Interviewer: How does a nanobody grip a surface that mixes charged side chains with greasy ones, when burying a charge without a partner is costly? The target is a bacterial MerR family transcriptional regulator.

Target: MMKELMQGELLDEDVLMSINDLSHLCHIEPHFIIELVEYGVLEPRVDQREELFFSGENIGRIQTILRLTQDLEVNLSGAAVIVELLEELDKLRSKIHCLERHFNSK

Starting nanobody, numbered sequentially: QVQLVESGGGLVQAEGSLRLSCLVSGDFGLILRIGWYRQAPGKQREFVARIDVRGKIKYADSVRGRFTISKDNSKKTLYLQMGSLQPEDTAVYYCRLQGVDTYWGQGTQVTVSS

Here is the predicted structure of the unmutated complex.
């Protein structure tokens, strides 16, 4: 996880970042971040004043996208689908684990 | 340079309708969101409606069902169709473009008389 990427601060799921913060942290251009939002890879959160920010889970998604596009040469459309599928698998695995604990505790 | 110019404001009777336009010009790059905000006298600026980069639309609860946001990309124009207007809708309405940078228009006054 990228918890220690910013000097003097612990970065996690609760850390709020601007587009420029995320761009600097992950060494990607701001326009690429907007493309990732367009493709549904990143989902900015919005505060009570409708100001946009990104949370720490976006770092992991960016890292996955970079591996898929750079290391495996998957195009961005394909990488976006893969990320969505990986997250759905994670959700299903979590449900299976929860059900197994329930049955085993019985 | 990026400019946002609102038009279509004015005085209207309660239960009336008004259509606001926002012309976007300049080199604004990719847009994350574009929308409408308003500020009544003595109050903080509040969200009204927006369209995001994926085409999703959101409305503030206070205007849902009465206002319709739309855009015409060929004319680079954002619209707000306002129906069933009430005196509490009286405000300066601002167009806002959010991308790498955020831009605001100068606003257009909407006044709803009882």

Designer: Every structure and outcome here is computed, with no lab measurement behind it. The starting design has no reliable pose, so it offers no contacts to reason from.

Interviewer: I'm worried Val53Asp, in the binder's CDR2, might wreck binding. Should I be?

Designer: Yes, predicted binding worsens. The pose stays uncertain, leaving the cause unclear.

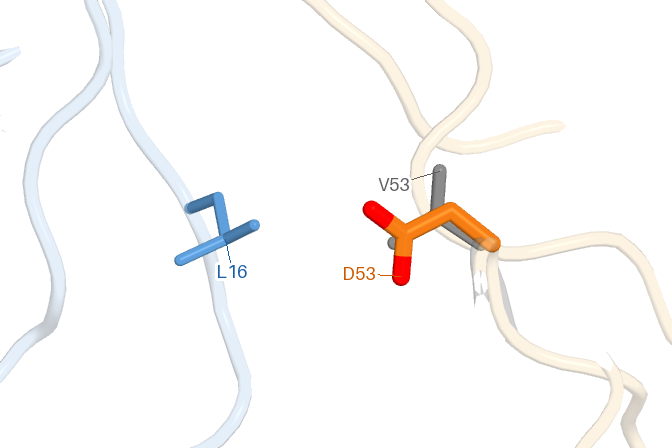
Val53Asp near target Leu16, with the old binder overlaid on the new pose, the old side chain gray, the new orange and target residues blue. Throughout, dashed lines are the polar contacts of just the one model drawn; the text goes by what most predictions agree on, which may be fewer bonds.

Interviewer: Would Arg50Lys/Gly99Phe, in CDR2 and CDR3, disrupt binding?

Designer: Yes, predicted binding weakens, again without a pose to explain it.

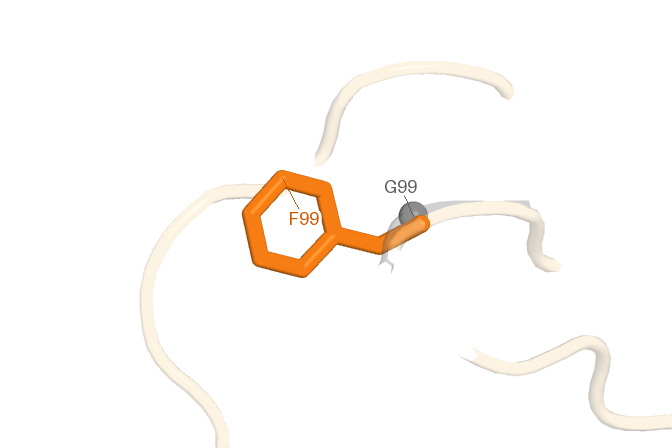
Gly99Phe, with the old binder overlaid on the new pose and no target residue close enough to draw.

Interviewer: Would you expect Leu32Val/Arg50Trp/Val53Pro/Arg96Lys, spanning all three CDRs, to destabilise the complex?

Designer: Yes, it is likely less stable. No dependable pose emerges, and the starting design remains the running best.

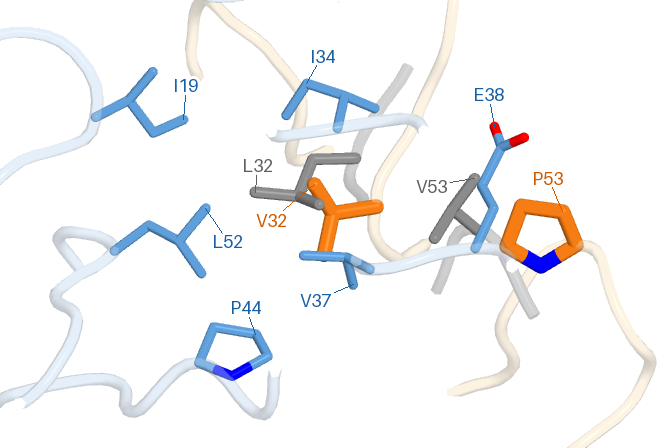
Leu32Val and Val53Pro with target Ile19, Ile34, Val37 and Leu52.

Interviewer: What should Lys56Arg, in CDR2, do to binding strength?

Designer: The prediction is stronger binding, making this the running best. A pose appears, with Arg56 forming a salt bridge to target Glu43. The charge is unchanged, so arginine's reach and broad hydrogen-bonding head probably matter.

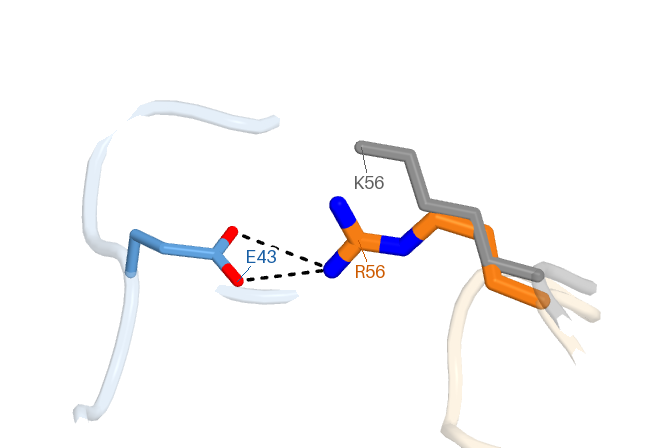
Lys56Arg with target Glu43.

Interviewer: In CDR1, Arg33 pairs with target Glu50 and rests against target Leu52. Should Arg33Tyr worry me?

Designer: No, predicted binding barely changes, and the running best stands. Tyrosine keeps the Leu52 contact, while the salt bridge goes and binder Tyr37 leaves Glu50. That bridge appears dispensable.

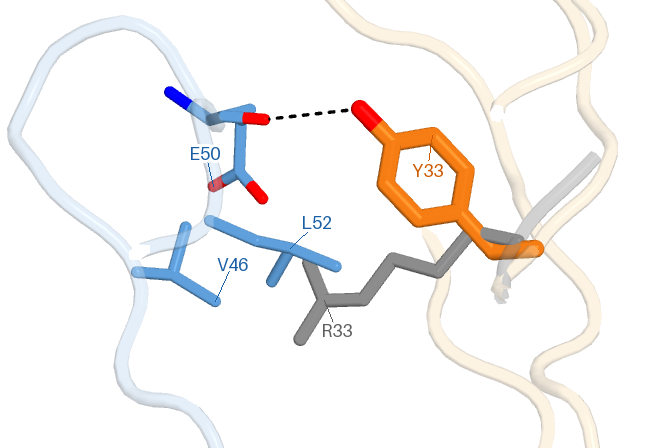
Arg33Tyr with target Val46, Glu50 and Leu52.

Interviewer: Binder Leu30 touches target Ile34, and Val53 touches target Val37 and Glu38. Would Leu30Asp/Val53Ile disrupt binding?

Designer: No, predicted binding improves, and both changes carry forward. Asp30 stays against Ile34 and adds a hydrogen bond to target His31, while Ile53 keeps valine's partners. The polar bond or fuller packing could be responsible.

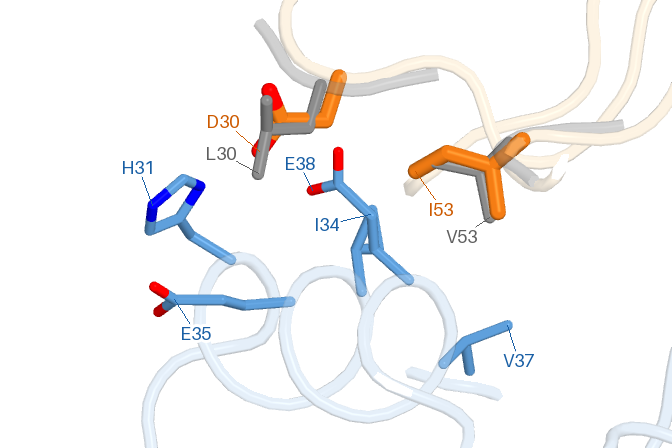
Leu30Asp and Val53Ile with target His31, Ile34, Val37 and Glu38.

Interviewer: Binder Leu32 sits among target Ile19, Ile34, Val37 and Leu52. Arg33 and Arg50 pair with target Glu50, and Arg96 with target Glu51. Would Leu32Phe/Arg33Tyr/Arg50Ala/Arg96Lys destabilise the complex?

Designer: Yes, severely in the prediction, and the pose becomes unreliable. Phenylalanine may crowd that hydrophobic patch, or losing several arginines together may leave the glutamates without enough partners.

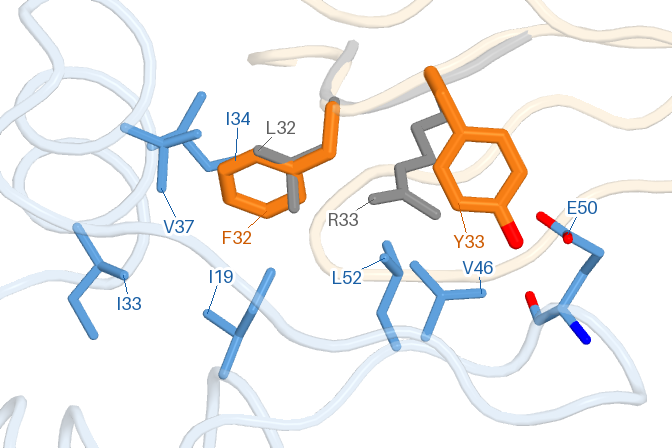
Leu32Phe and Arg33Tyr overlaid on the earlier pose, with target Ile34, Val37, Glu50 and Leu52.

Interviewer: Binder Gly99 only grazes target Ile19 and Ile34. What would Gly99Met do?

Designer: It is expected to weaken binding, as methionine gains no real packing. Binder Asp30 slips off Ile34 toward the like charge of target Glu38, and binder Gln98 loses its hydrogen bond to target Glu50's backbone. Glycine's smallness or flexibility may help the loops settle.

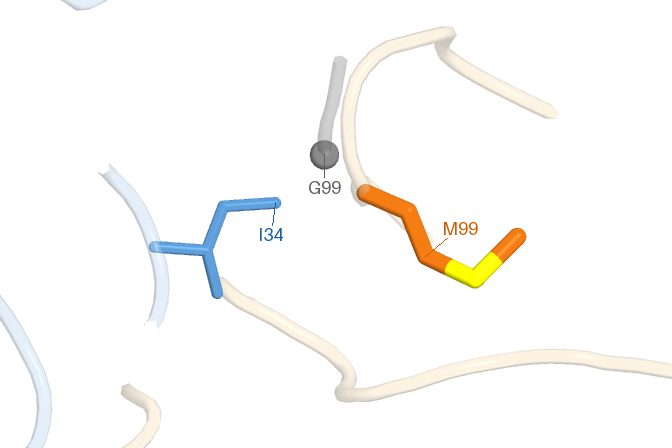
Gly99Met with target Ile34.

Interviewer: Thr102, in CDR3, has no lasting target contact. Could Thr102Asn wreck binding?

Designer: No, it seems to leave predicted binding alone and is not kept. Asparagine finds no steady partner either.

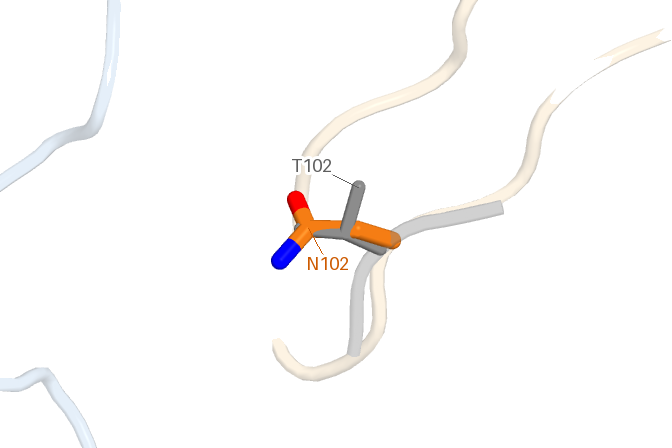
Thr102Asn, with no target residue close enough to draw.

Interviewer: Binder Leu32 occupies the hydrophobic patch, and Val100 touches target Pro30. Would Leu32Thr/Val100Thr disrupt binding?

Designer: Yes, predicted binding falls sharply, with no trustworthy pose. Both changes put hydroxyl groups at nonpolar contacts, a plausible cause.

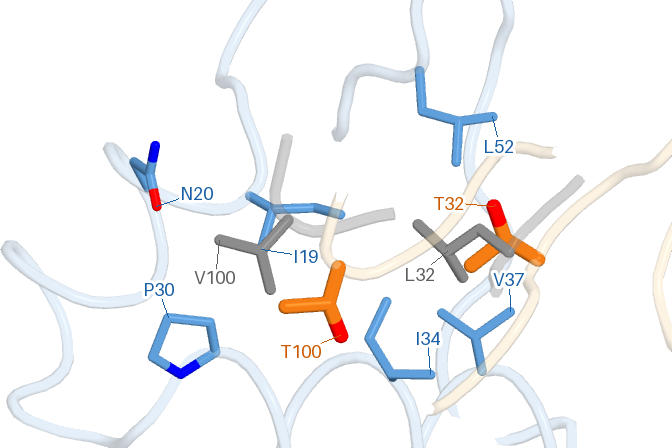
Leu32Thr and Val100Thr with target Ile19, Pro30, Ile34, Val37 and Leu52.

Interviewer: Binder Asp30 bonds to target His31, and Arg56 to target Glu43. Would Asp30Ile/Arg56Tyr destabilise the complex?

Designer: Yes, it is likely far less stable, and the pose is uncertain. Isoleucine cannot make that hydrogen bond, nor tyrosine that salt bridge, so either loss could matter.

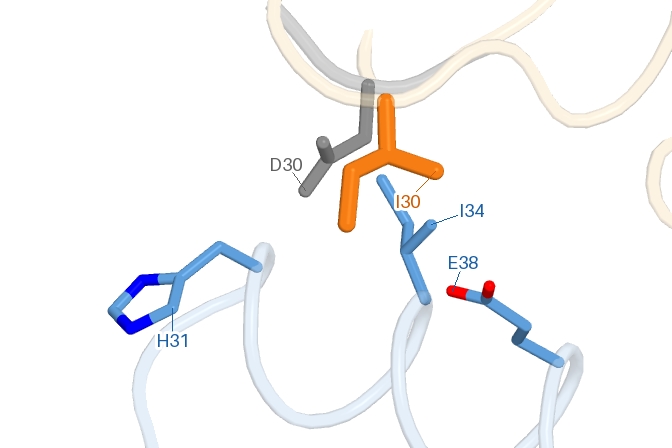
Asp30Ile with target His31, Ile34 and Glu38.

Interviewer: Binder Arg33 touches target Val46, Glu50 and Leu52, while Gln98 touches Leu52 and bonds to Glu50's backbone. What do you expect from Arg33Glu/Gln98Glu?

Designer: Weaker binding is predicted. Glu33 has no steady contact, and Glu98 keeps only Leu52. The nearby target glutamates probably repel the added acids.

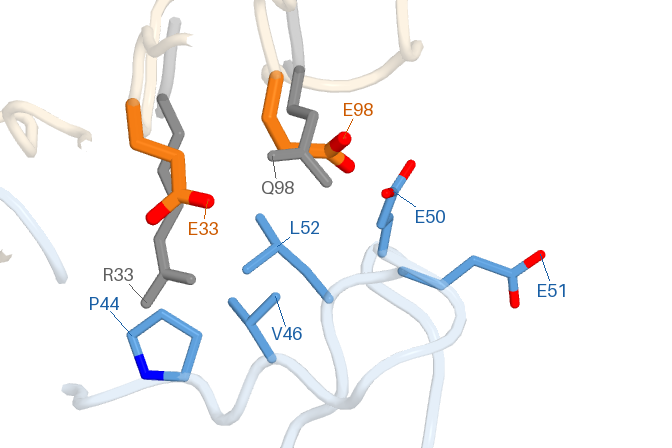
Arg33Glu and Gln98Glu with target Val46, Glu50, Glu51 and Leu52.

Interviewer: Given binder Leu32's hydrophobic contacts and Arg56's bridge to target Glu43, should Leu32Ala/Arg56Lys worry me?

Designer: Yes, predicted binding is much worse, with no settled pose. Alanine probably underfills the patch, and lysine undoes the earlier gain, though their shares cannot be separated.

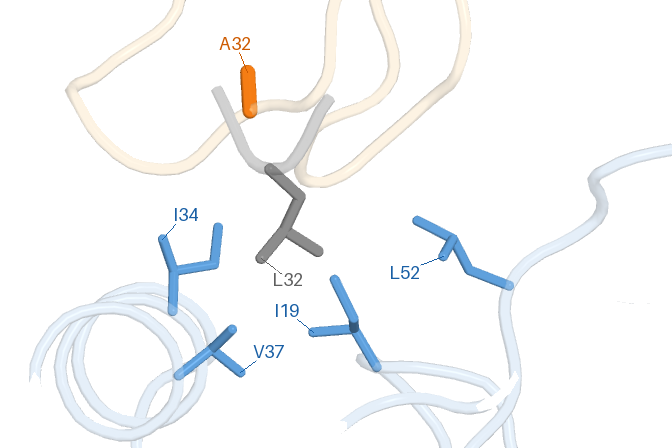
Leu32Ala overlaid on the earlier pose, with target Ile19, Ile34, Val37 and Leu52.

Interviewer: Binder Leu32 lies in that patch and Arg33 pairs with target Glu50, while the binder's own Ile34 and Lys58 make no lasting contact. Would Leu32Ile/Arg33Tyr/Ile34Met/Lys58Thr disrupt binding?

Designer: No, predicted binding strengthens, giving a new running best. Ile32 meets target Ile34, Val37 and Leu52, and Tyr33 covers target Val46 and Leu52. Binder Val100 trades target Pro30 for Ile19, and framework Tyr37 hydrogen-bonds to target Glu50. Met34 and Thr58 stay out of contact. The interface may fit better overall, but no single change earns the credit.

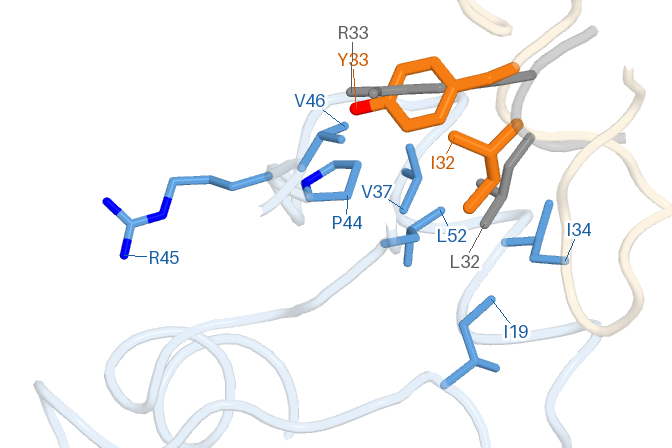
Leu32Ile and Arg33Tyr with target Ile19, Ile34, Val37, Val46 and Leu52.

Interviewer: Binder Tyr33 covers target Val46 and Leu52, and Arg54 lies against target Glu38 and Gly40. Would Tyr33Asp/Arg54Asn destabilise the complex?

Designer: Yes, greatly in the prediction. Asp33 loses contact, and Asn54 only brushes target Val37 and Glu38. Binder Tyr37 and Phe47 also let go of target Glu50. These short polar side chains probably cannot replace the lost packing.

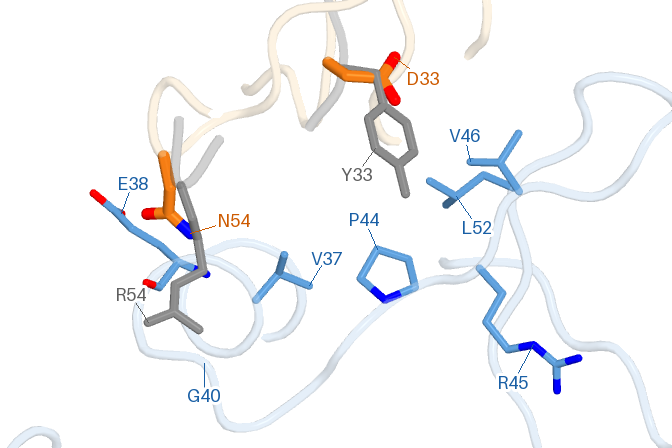
Tyr33Asp and Arg54Asn with target Val37, Glu38, Gly40, Val46 and Leu52.

Interviewer: Binder Ile53 rests on target Val37 and Glu38. What would Ile53Trp do?

Designer: Predicted binding weakens greatly. Tryptophan hydrogen-bonds to Val37's backbone and reaches target Glu43 and Pro44. However, binder Arg54 and Val100 lose their previous partners, and Asp30 nears target Glu38. The ring's bulk seems to displace more than it adds.

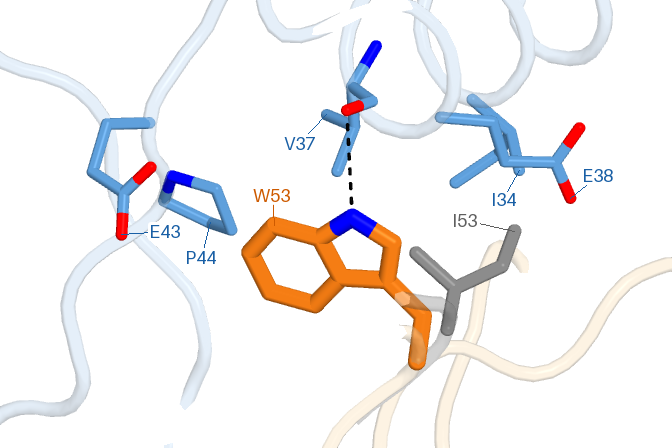
Ile53Trp with target Val37, Glu38, Glu43 and Pro44.

Interviewer: Binder Asp30 bonds to target His31, and Gln98 to target Glu50's backbone. Should Asp30Ser/Gln98Glu worry me?

Designer: Yes, predicted binding worsens. Both hydrogen bonds go, and Glu98 sits near target Glu51, probably meeting repulsion. Binder Ile32 and Ile53 also leave target Val37, and new contacts elsewhere apparently do not compensate.

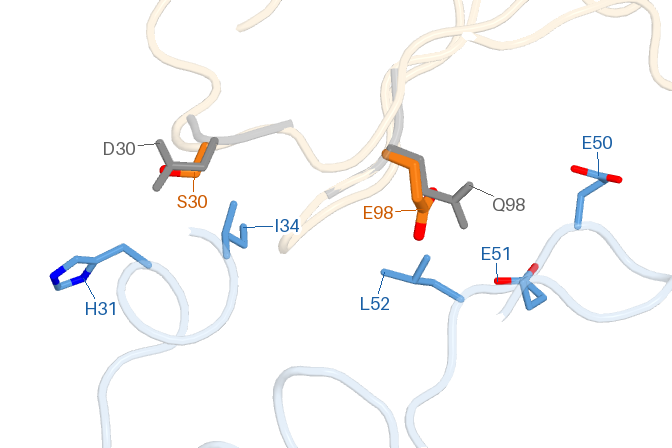
Asp30Ser and Gln98Glu with target His31, Ile34, Glu50, Glu51 and Leu52.

Interviewer: Binder Ile32 fills the patch, Arg54 meets target Glu38 and Gly40, Gln98 bonds to target Glu50, and Gly99 grazes target Ile19. Would Ile32Leu/Arg54Pro/Gln98Phe/Gly99Asp disrupt binding?

Designer: Yes, predicted binding drops steeply, with no reliable pose. Leucine served in earlier running bests, so the other changes are likelier causes.

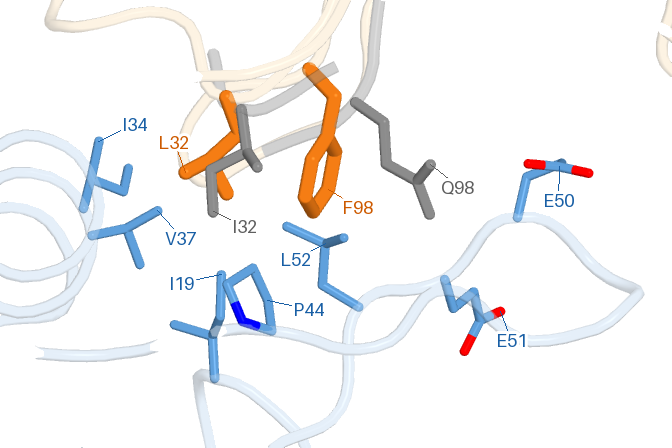
Ile32Leu and Gln98Phe with target Ile34, Val37, Glu50, Glu51 and Leu52.

Interviewer: With binder Arg54 against target Glu38 and Gln98 bonded to target Glu50, would Arg54Leu/Gln98Phe destabilise the complex?

Designer: Yes, it is likely far less stable, and the pose is again doubtful. Removing a positive charge and a hydrogen-bonding amide probably suits this acidic surface poorly.

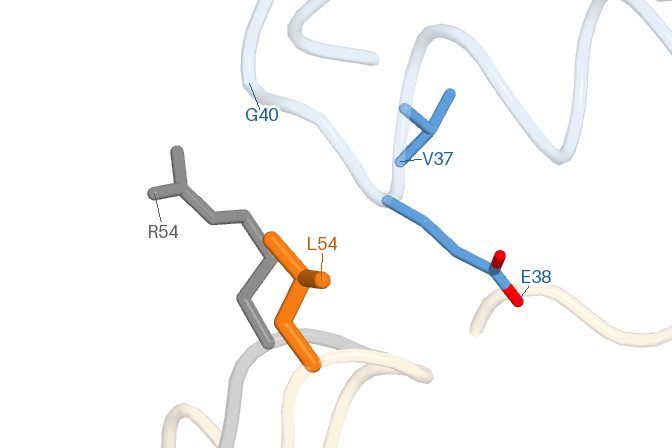
Arg54Leu with target Val37, Glu38 and Gly40.

Interviewer: Which candidate is best overall?

Designer: The one carrying Leu30Asp/Leu32Ile/Arg33Tyr/Ile34Met/Val53Ile/Lys56Arg/Lys58Thr. Its predicted binding is far better than the starting design's, though the modelled interface is only moderately certain.

Final sequence: QVQLVESGGGLVQAEGSLRLSCLVSGDFGDIIYMGWYRQAPGKQREFVARIDIRGRITYADSVRGRFTISKDNSKKTLYLQMGSLQPEDTAVYYCRLQGVDTYWGQGTQVTVSS

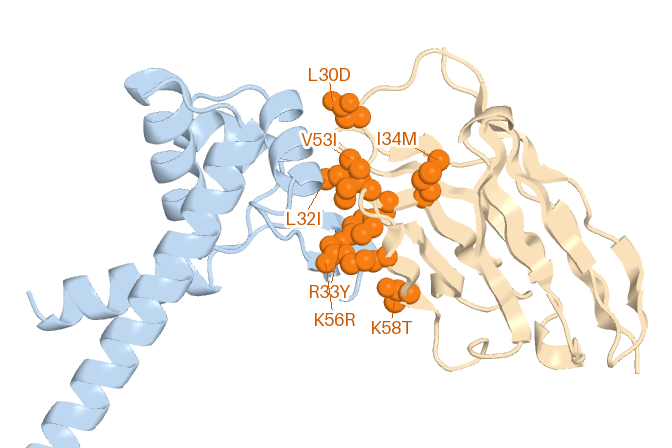
The final complex, with the target pale blue, the binder pale orange and side chains that differ from the start as orange spheres.

Interviewer: What does this target want from a binder?

Designer: The predictions favor snug nonpolar packing flanked by partners for the target's glutamates. Binder position 32 suits isoleucine or leucine against target Ile34, Val37 and Leu52. Ile53 adds packing on target Val37, Tyr33 on target Val46, and Val100 on target Ile19.

Around these, they favor binder Arg56 for target Glu43, the clearest single gain. In the final model, Arg50 pairs with target Glu50, Arg96 with target Glu51, and Arg54 lies against target Glu38. Binder Tyr37 and Gln98 hydrogen-bond to Glu50, and Asp30 to target His31.

They argue against tryptophan at binder position 53 and methionine at 99. Less certainly, since these changes come in combinations, avoid acids at 33 or 98, small, polar or aromatic residues at 32, and replacing Arg54.